# Design review: a minibinder for a PepSY-like domain protein from Chitinophagaceae

The surface at issue is a broad, mixed face of the target, a beta-lactamase-inhibitor-like protein with a PepSY-like domain. Its strands present aromatic residues (Tyr43, Tyr76, Phe100, Trp128, Tyr145) among basic ones (Arg59, Arg61, Lys121, Lys144, Lys146), and a loop around Leu17 and Phe18 borders them.

Target sequence: MKKFIFILSSLLLSFSLFARDPDENLIKVFSSSFPKAEQVHWYEMPKAWVVNFVADGIRSRVVYLKDGKATEFTRYYFEQSLPFVIRSKVKEAYPNKNIFGVTEVSILMETGASQLEYHIKLEDVKSWLTVKSDTDGNLTIEEKYKKVQ

The binder is a 75-residue, three-helix protein. In the starting design, its first residues run along the target's strand at Lys144–Lys146, with Lys3 and Leu5 forming backbone pairs there. Helix 1 crosses the aromatic patch through Trp14 and Phe19, helix 2 covers Tyr43 and Arg59, and the loop after it reaches Phe78.

Starting binder: EEKELTAEEAIKYWFKEDFGVDIDESPDDKESLEALLDQFEFFAFPGDDDPSPFFEAFAAASRIYRELKELLESL

In silico complex, binder last:
């Protein structure tokens, strides 16, 4: 589904997500990629492993297929960590809204290529807005909702 | 045609979009509920130094977290 650019969403599980350690090979693959990761927690899904961790103060998540291939890398942060070009474009387009959350997603393809997207949550007194950005700051509205008091 | 959401509905919607988990279908076994709480805490409470950009949503997130924690303690 196009709306599930977050591969994790296509792996949706309500009740089968279990905190569990994977085999040593996957742990070594992860440790080589993220040698300074802290607060590491693993979760097993039917077709994937998910690891949550903190790297350089940024809450991060990787999805590994059962064969050990990483397919998605996500970082969660706030406005102050948003790249300057993107932050500037957002402030220009929405000067009266506040950025209250950023989800940075790297989709890792079998070719070795990656596709980087920024999902930016904005609000004002009347509305919630989610905007997607590429690395150049080209913005697309994803979702808009009115607030209900 | 624009959707209207409460803060609680918005938080649950964003959590499902980001983590692929539906809080309204909370598990009733201890281990699964612990995993859910960990993921929700990871999502909703990003750090000590941020005064919370979720000003309206923070109260909603705190209420959701408290309800899940109370459910866990009842098991």
């Amino acid at each position: 589904m196009k709306k599930f650019i977050f591969i994790l969403s296509s792996l949706l599980l309500s009740f089968s997500l279990f905190a569990r350690d994977p085999d040593e090979n996957l742990i070594k693959v992860f440790s080589s990629s993220f040698p300074k990761a802290e607060q590491v927690h693993w979760y097993e899904m039917p077709k994937a492993w998910v690891v949550n961790f903190v790297a350089d103060g940024i809450r991060s998540r990787v999805v590994y297929l059962k064969d050990g291939k990483a397919t998605e890398f996500t970082r969660y942060y706030f406005e102050q960590s948003l790249p300057f070009v993107i932050r500037s474009k957002v402030k220009e387009a929405y000067p009266n809204k506040n950025i209250f959350g950023v989800t940075e997603v790297s989709i890792l393809m079998e070719t070795g290529a990656s596709q980087l997207e920024y999902h930016i949550k904005l609000e004002d007194v009347k509305s919630w807005l989610t905007v997607k950005s590429d690395t150049d700051g080209n913005l697309t509205i994803e979702e808009k909702y009115k607030k209900v008091q | 045609e624009e959707k209207e959401l409460t803060a609680e509905e918005a938080i649950k919607y964003w959590f499902k979009e980001d983590f692929g988990v539906d809080i309204d279908e909370s598990p009733d076994d201890k281990e699964s509920l612990e995993a859910l709480l960990d993921q929700f805490e990871f999502f909703a409470f990003p750090g000590d130094d941020d005064p919370s950009p979720f000003f309206e949503a923070f109260a909603a997130a705190s209420r959701i977290y408290r309800e899940l924690k109370e459910l866990l303690e009842s098991l």

Every structure and every binding outcome below is computed, not measured. Each variant is compared with the reference, meaning the best design so far.

1. The first variant carries Pro27→Arg/Glu41→Gln. Once both replacements are made, the binder is predicted to grip the target about as tightly as the reference does, so the reference stays. Position 27, in a loop, has no steady target contact with either residue. In helix 2, Glu41 gives a backbone hydrogen bond to the target's Arg59, which is lost with Gln41. Binder Asp18 gains a backbone hydrogen bond to Tyr76, which may offset that loss.

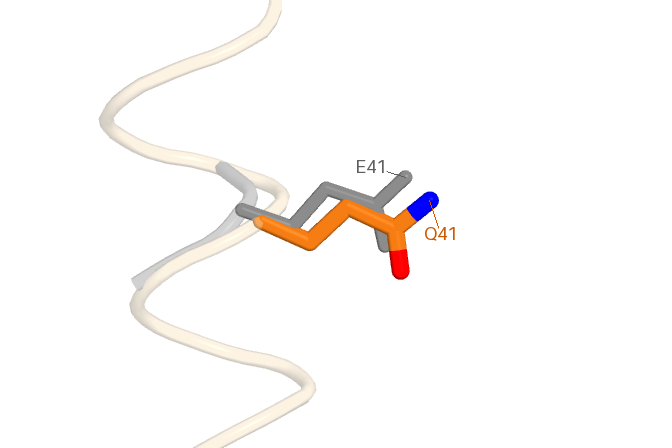
Close-up of Glu41→Gln, with the old side chain in gray and the new one in orange; no target residue, which would be blue, is close enough to be drawn. In every panel, a dashed line is a polar contact in that particular model; a bond that most other predictions lack is treated as absent in the text.

2. The next variant is Phe54→Pro, in the loop before helix 3. It is predicted to gain affinity for the target, and it becomes the reference. Phe54 makes no steady contact, whereas Pro54 rests against the target's Phe100 and Glu123, a nonpolar match for the phenylalanine at least. Elsewhere, binder Glu31 reaches Phe18 and forms a salt bridge with Arg20, while the backbone hydrogen bonds from Glu17 to Ser9 and from Glu41 to Arg59 disappear.

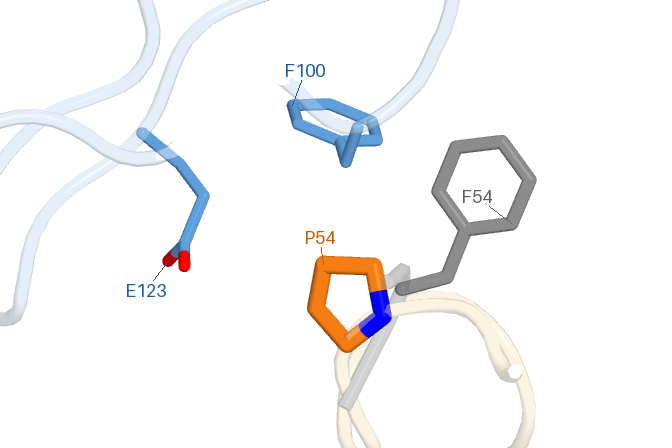
Close-up of Phe54→Pro with the target's Phe100 and Glu123.

3. This variant joins Ala10→Tyr/Gln39→Met. Given the pair, the model expects binding that is much improved, and both replacements are carried forward. In helix 1, Ala10 touches only the target's Trp128; Tyr10 meets Phe100, Trp128 and Tyr145 and hydrogen-bonds to Thr130. In helix 2, Met39 keeps the contacts of Gln39 with Leu17 and Tyr43 and adds Val50. Larger nonpolar surface at both places probably helps, but the two shares cannot be separated.

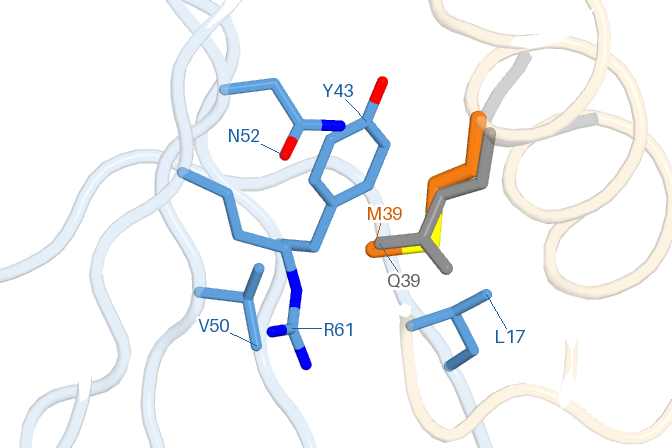
Close-up of Gln39→Met with the target's Leu17, Tyr43, Val50, Asn52 and Arg61.

4. Next comes Phe19→Tyr, in helix 1. Once it is made, the binder is predicted to grip the target more loosely than the reference does, and the replacement is dropped. Both residues lie against the target's Tyr76 and give a backbone hydrogen bond to Arg61. The added hydroxyl gains no hydrogen bond to the target, so it may only make a nonpolar contact more polar. The hydrogen bond from binder Tyr10 to Thr130 is also lost.

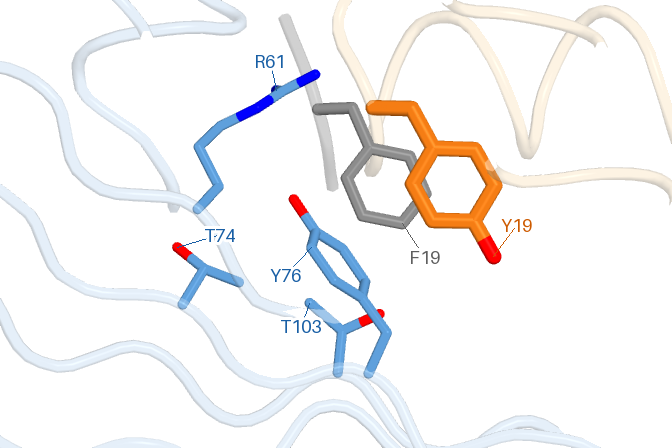
Close-up of Phe19→Tyr with the target's Arg61, Thr74, Tyr76 and Thr103.

5. The Pro46→Tyr variant changes the loop after helix 2. It is predicted to lose a great deal of affinity for the target, and the reference stands. Pro46 only grazes the target's Arg59, while Tyr46 lies against Phe78. That aromatic contact comes with losses: Trp14 leaves Tyr76, and Phe42 leaves His41 and Val54. The larger side chain may disturb its surroundings more than its own contact repays.

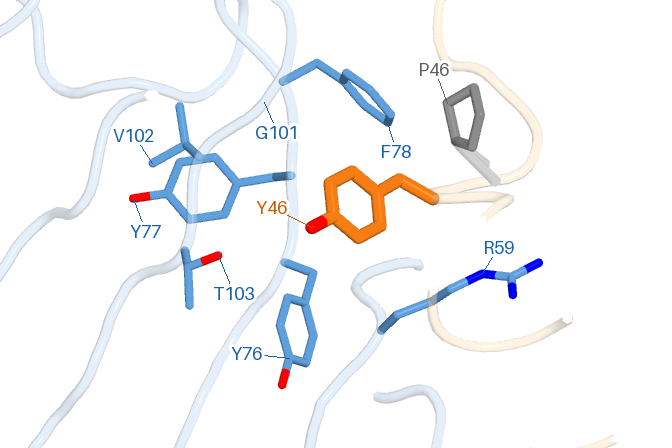
Close-up of Pro46→Tyr, the old binder laid onto the new pose, with the target's Arg59, Tyr76, Tyr77, Phe78, Gly101, Val102 and Thr103.

6. Glu17→Asn alters helix 1. Given this replacement, the model expects improved binding, and Asn17 joins the reference. Glu17 has no steady target contact; Asn17 hydrogen-bonds to the target's Glu143. Removing a negative charge near that acid is a plausible benefit. Binder Asp18 also forms a salt bridge with Lys121, Trp14 regains Phe100 and Leu36 reaches Leu17, though Leu5 loses its backbone hydrogen bond to Trp128.

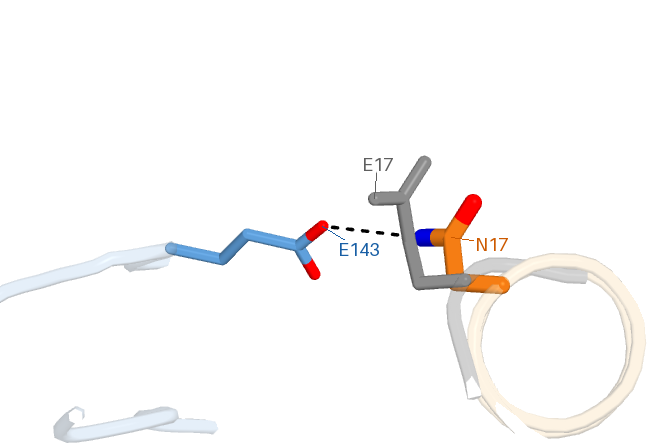
Close-up of Glu17→Asn with the target's Glu143.

7. Phe19→Tyr/Ser52→Gln pairs helix 1 with the loop after helix 2. Once both are made, the binder is predicted to grip the target more loosely than the reference does, and neither is kept. Tyr19 still touches the target's Arg61 and Tyr76 but loses the backbone hydrogen bond to Arg61. Position 52 has no steady contact before or after. Trp14 leaves Tyr76 and Leu36 leaves Leu17, while Asp38 gains a hydrogen bond to Tyr43. The pair alone does not show which replacement is to blame.

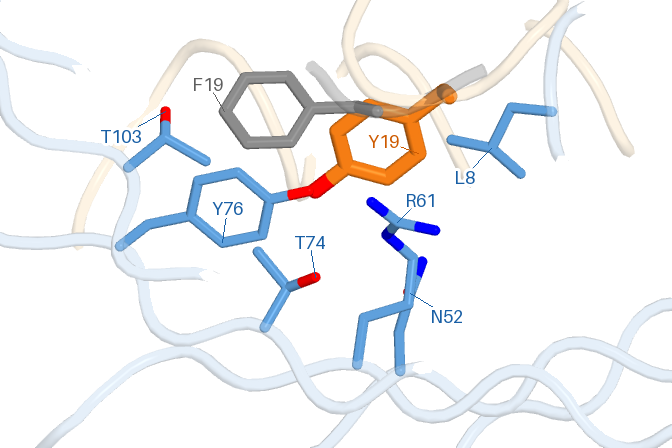
Close-up of Phe19→Tyr with the target's Leu8, Asn52, Arg61, Thr74, Tyr76 and Thr103.

8. The Tyr13→Val/Ser26→Ala variant touches helix 1 and a loop. It is predicted to lose affinity for the target, so the reference is unchanged. Tyr13 contacts the target's Tyr145 only lightly, and Val13 meets it more fully; Ala26 brushes Phe15, where Ser26 has no steady contact. The local contacts therefore do not explain the decline. Away from them, the salt bridge between binder Asp18 and Lys121 is lost, a possible cost.

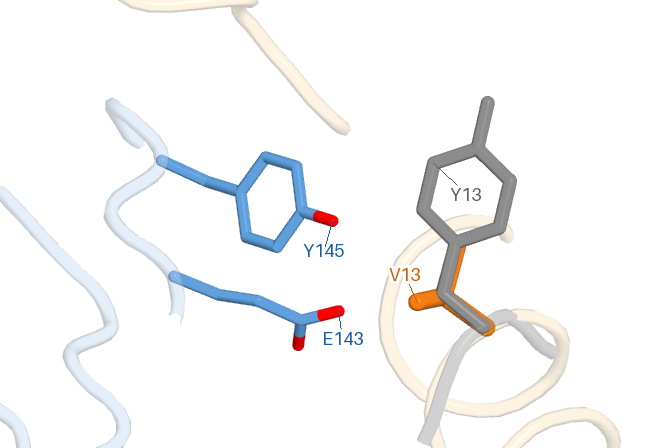
Close-up of Tyr13→Val with the target's Glu143 and Tyr145.

9. Here Phe19→Tyr is tested alone on the current reference. Given this replacement, the model expects strongly diminished binding, and Phe19 remains. The contact with the target's Tyr76 and the backbone hydrogen bond to Arg61 both persist, but Trp14 leaves Tyr76 and Leu36 leaves Leu17. Asp38 gains hydrogen bonds to His41 and Tyr43. As before, the new hydroxyl finds no partner on the target, which may be part of the cost.

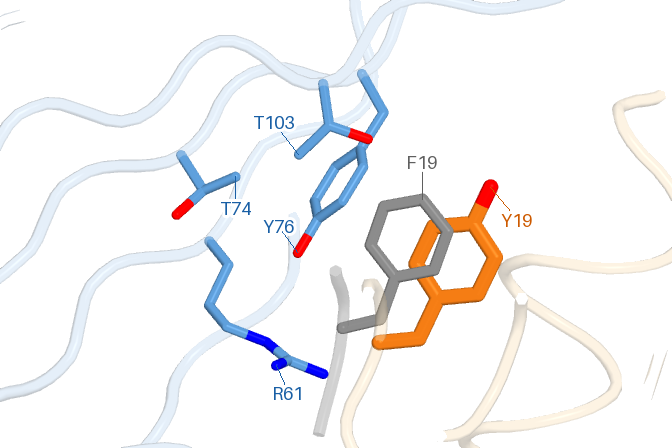
Close-up of Phe19→Tyr with the target's Arg61, Thr74, Tyr76 and Thr103.

10. Lys3→Val lies in the binder's first segment. Once it is made, the binder is predicted to grip the target about as tightly as the reference does; the replacement is not carried forward. Either residue lies against the target's Tyr145 and pairs backbone to backbone with Lys146. Because that pairing does not use the side chain, it can plausibly survive the exchange. The only listed loss is contact between Asp38 and Tyr43.

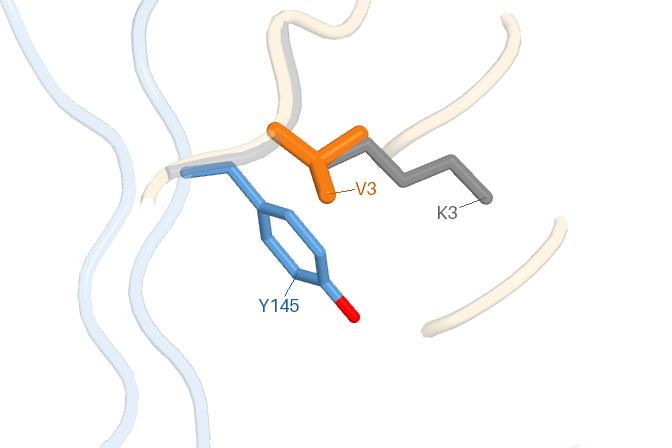
Close-up of Lys3→Val with the target's Tyr145.

11. Tyr13→Val now stands alone in helix 1. The variant is predicted to keep the affinity of the reference, which remains as it is. Tyr13 grazes the target's Tyr145, and Val13 grazes Tyr145 and Glu143. With so little contact at stake, a neutral result is reasonable. It also suggests that the earlier decline with Ser26→Ala came from that partner or from the combination.

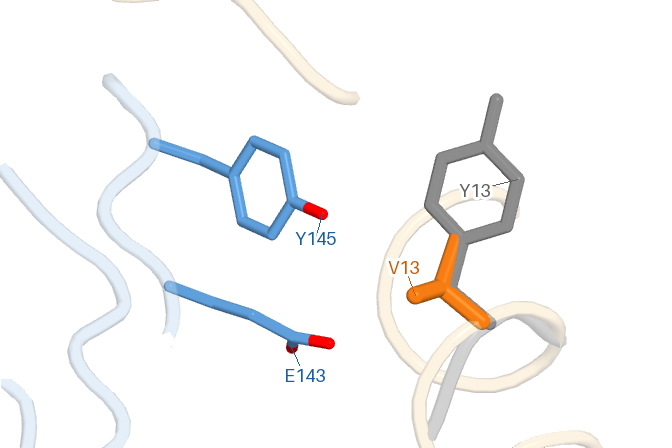
Close-up of Tyr13→Val with the target's Glu143 and Tyr145.

12. Ala35→Val enlarges a small residue in helix 2. Given this replacement, the model expects strongly diminished binding, and Ala35 stays. Alanine touches the target's Leu17, Phe18 and Tyr43; valine keeps Leu17 and Tyr43 but loses Phe18. Nearby, Ser32 loses its side-chain hydrogen bond to the backbone of Leu17, Glu31 leaves Phe18 and Leu36 leaves Leu17. The extra bulk may be poorly accommodated against this loop.

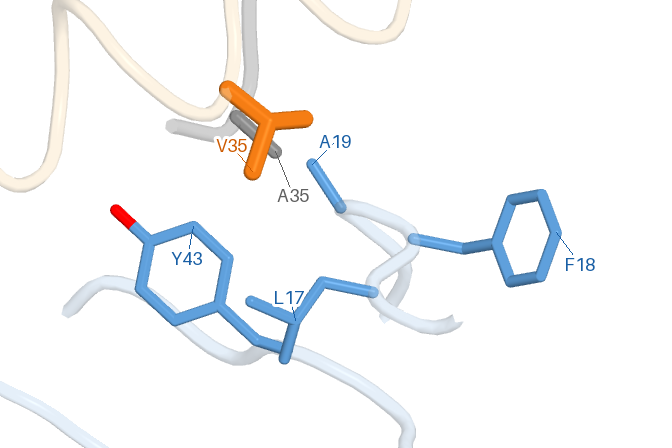
Close-up of Ala35→Val with the target's Leu17, Phe18, Ala19 and Tyr43.

13. Pro53→Asp changes the loop before helix 3. Once it is made, the binder is predicted to grip the target far more loosely than the reference does, and it is set aside. Neither residue has a steady target contact, so nothing at the position itself explains the result. Farther off, binder Asp50 loses its salt bridge with Arg59 and Leu36 leaves Leu17, while Phe55 gains Phe100 and Glu123. The lost salt bridge may contribute.

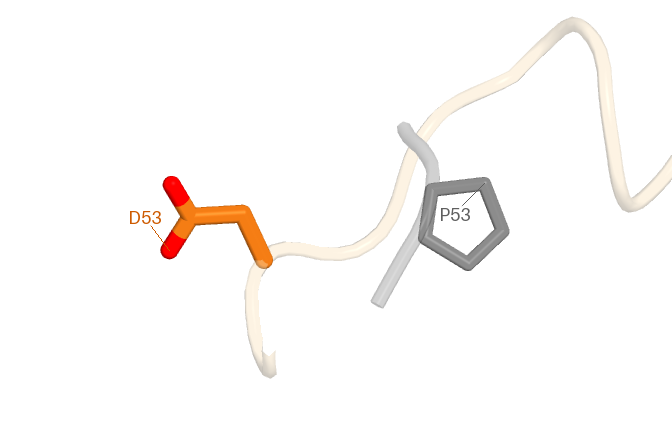
Close-up of Pro53→Asp, the old binder laid onto the new pose; no target residue is close enough to be drawn.

14. Phe19→Tyr/Pro27→Tyr combines helix 1 with a loop. The variant is predicted to lose much of its affinity for the target, and neither replacement is kept. Tyr19 again retains Tyr76 and the backbone hydrogen bond to Arg61, without a bond for its hydroxyl. Pro27 grazes the target's Ser14, and Tyr27 has no steady contact. Trp14 leaves Tyr76, and Phe43 leaves Arg59. The result matches Phe19→Tyr alone, so Tyr27 at least offers no visible rescue.

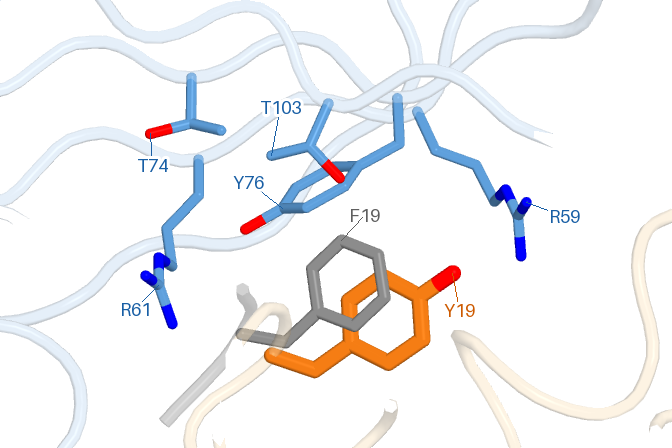
Close-up of Phe19→Tyr with the target's Arg59, Arg61, Thr74, Tyr76 and Thr103.

15. Ala44→Phe adds an aromatic ring at the end of helix 2. Given this replacement, the model expects strongly diminished binding, and Ala44 is retained. Both residues only graze the target's Arg59, so the ring's size buys no real contact and may crowd its neighbors. The backbone hydrogen bonds from Phe45 to Arg59 and from Phe19 to Arg61 are lost, as is the contact between Phe43 and Arg61.

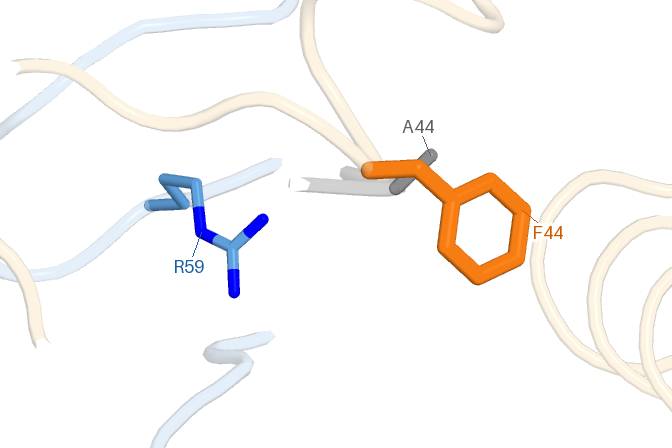
Close-up of Ala44→Phe with the target's Arg59.

16. Pro51→Ser is in the loop after helix 2. Once it is made, the binder is predicted to grip the target more loosely than the reference does, and Pro51 stays. Proline lies against the target's Phe78, which serine only grazes; a smaller, more polar side chain is a weaker match for that ring. Phe43 and Phe45 lose backbone hydrogen bonds to Arg59, and Pro54 leaves Phe100, though Pro46 gains Phe78.

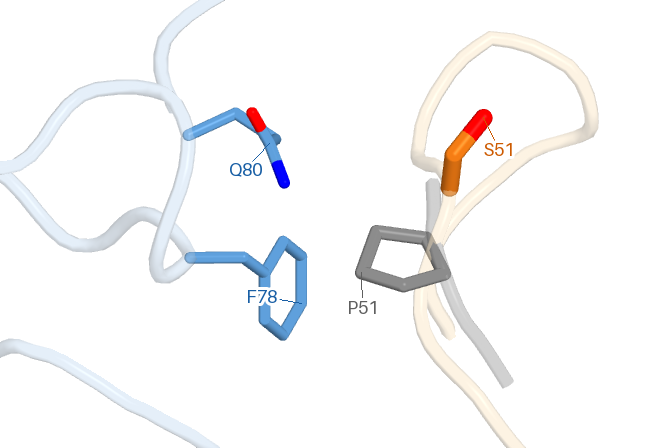
Close-up of Pro51→Ser with the target's Phe78 and Gln80.

17. Pro51→Ser/Ser52→Gln extends the change by one residue. The variant is predicted to lose affinity for the target, and the reference is kept. This time Ser51 holds its contact with Phe78 and hydrogen-bonds to the target's Gln80, while Gln52 makes no steady contact. The new bond apparently does not make up for losses elsewhere: Phe43's backbone hydrogen bond and Asp50's salt bridge, both to Arg59, and Glu56's contact with Trp128.

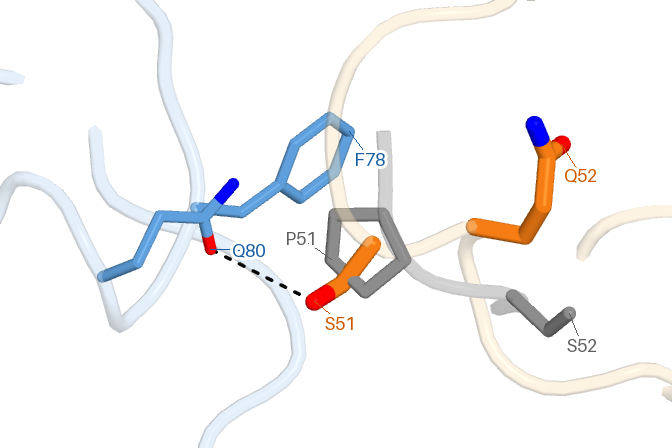
Close-up of Pro51→Ser/Ser52→Gln with the target's Phe78 and Gln80.

The overall best is the reference set by Glu17→Asn, which also carries Phe54→Pro and Ala10→Tyr/Gln39→Met. It is predicted to bind far better than the starting design, with a confidently modelled interface.

Final binder: EEKELTAEEYIKYWFKNDFGVDIDESPDDKESLEALLDMFEFFAFPGDDDPSPPFEAFAAASRIYRELKELLESL

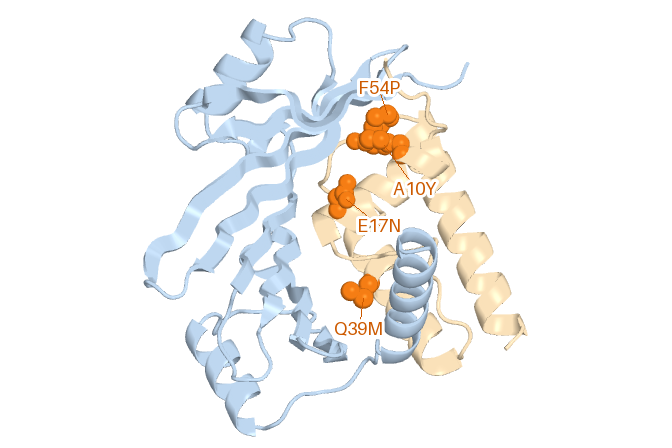
The whole final complex, target pale blue and binder pale orange, with the side chains that differ from the start as orange spheres.

## What this target wants from a binder

The predictions favor nonpolar and aromatic side chains over the target's aromatic patch: Tyr10 and Trp14 near Phe100, Phe19 on Tyr76, and Pro54 by Phe100. Phe19 is best left as phenylalanine, since tyrosine is predicted to weaken binding every time it appears. Met39 suits the Leu17 and Tyr43 area, though its benefit is known only together with Tyr10's.

Acids belong beside the target's basic residues: Glu31 at Arg20, Asp18 at Lys121, Asp50 at Arg59. Near Glu143, neutral, polar Asn17 is favored over glutamate. The first segment holds Lys146 and Val148 through backbone pairing, so side chains matter less there, at least at position 3; position 13 also tolerates change.

The predictions advise against added bulk at Ala35, Ala44 and Pro46, even where it brings a new contact. They also favor keeping Pro51 against Phe78, and Pro53, although contacts do not explain why Pro53 matters. Ser52→Gln and Ser26→Ala remain unresolved, because each was tried only alongside another replacement.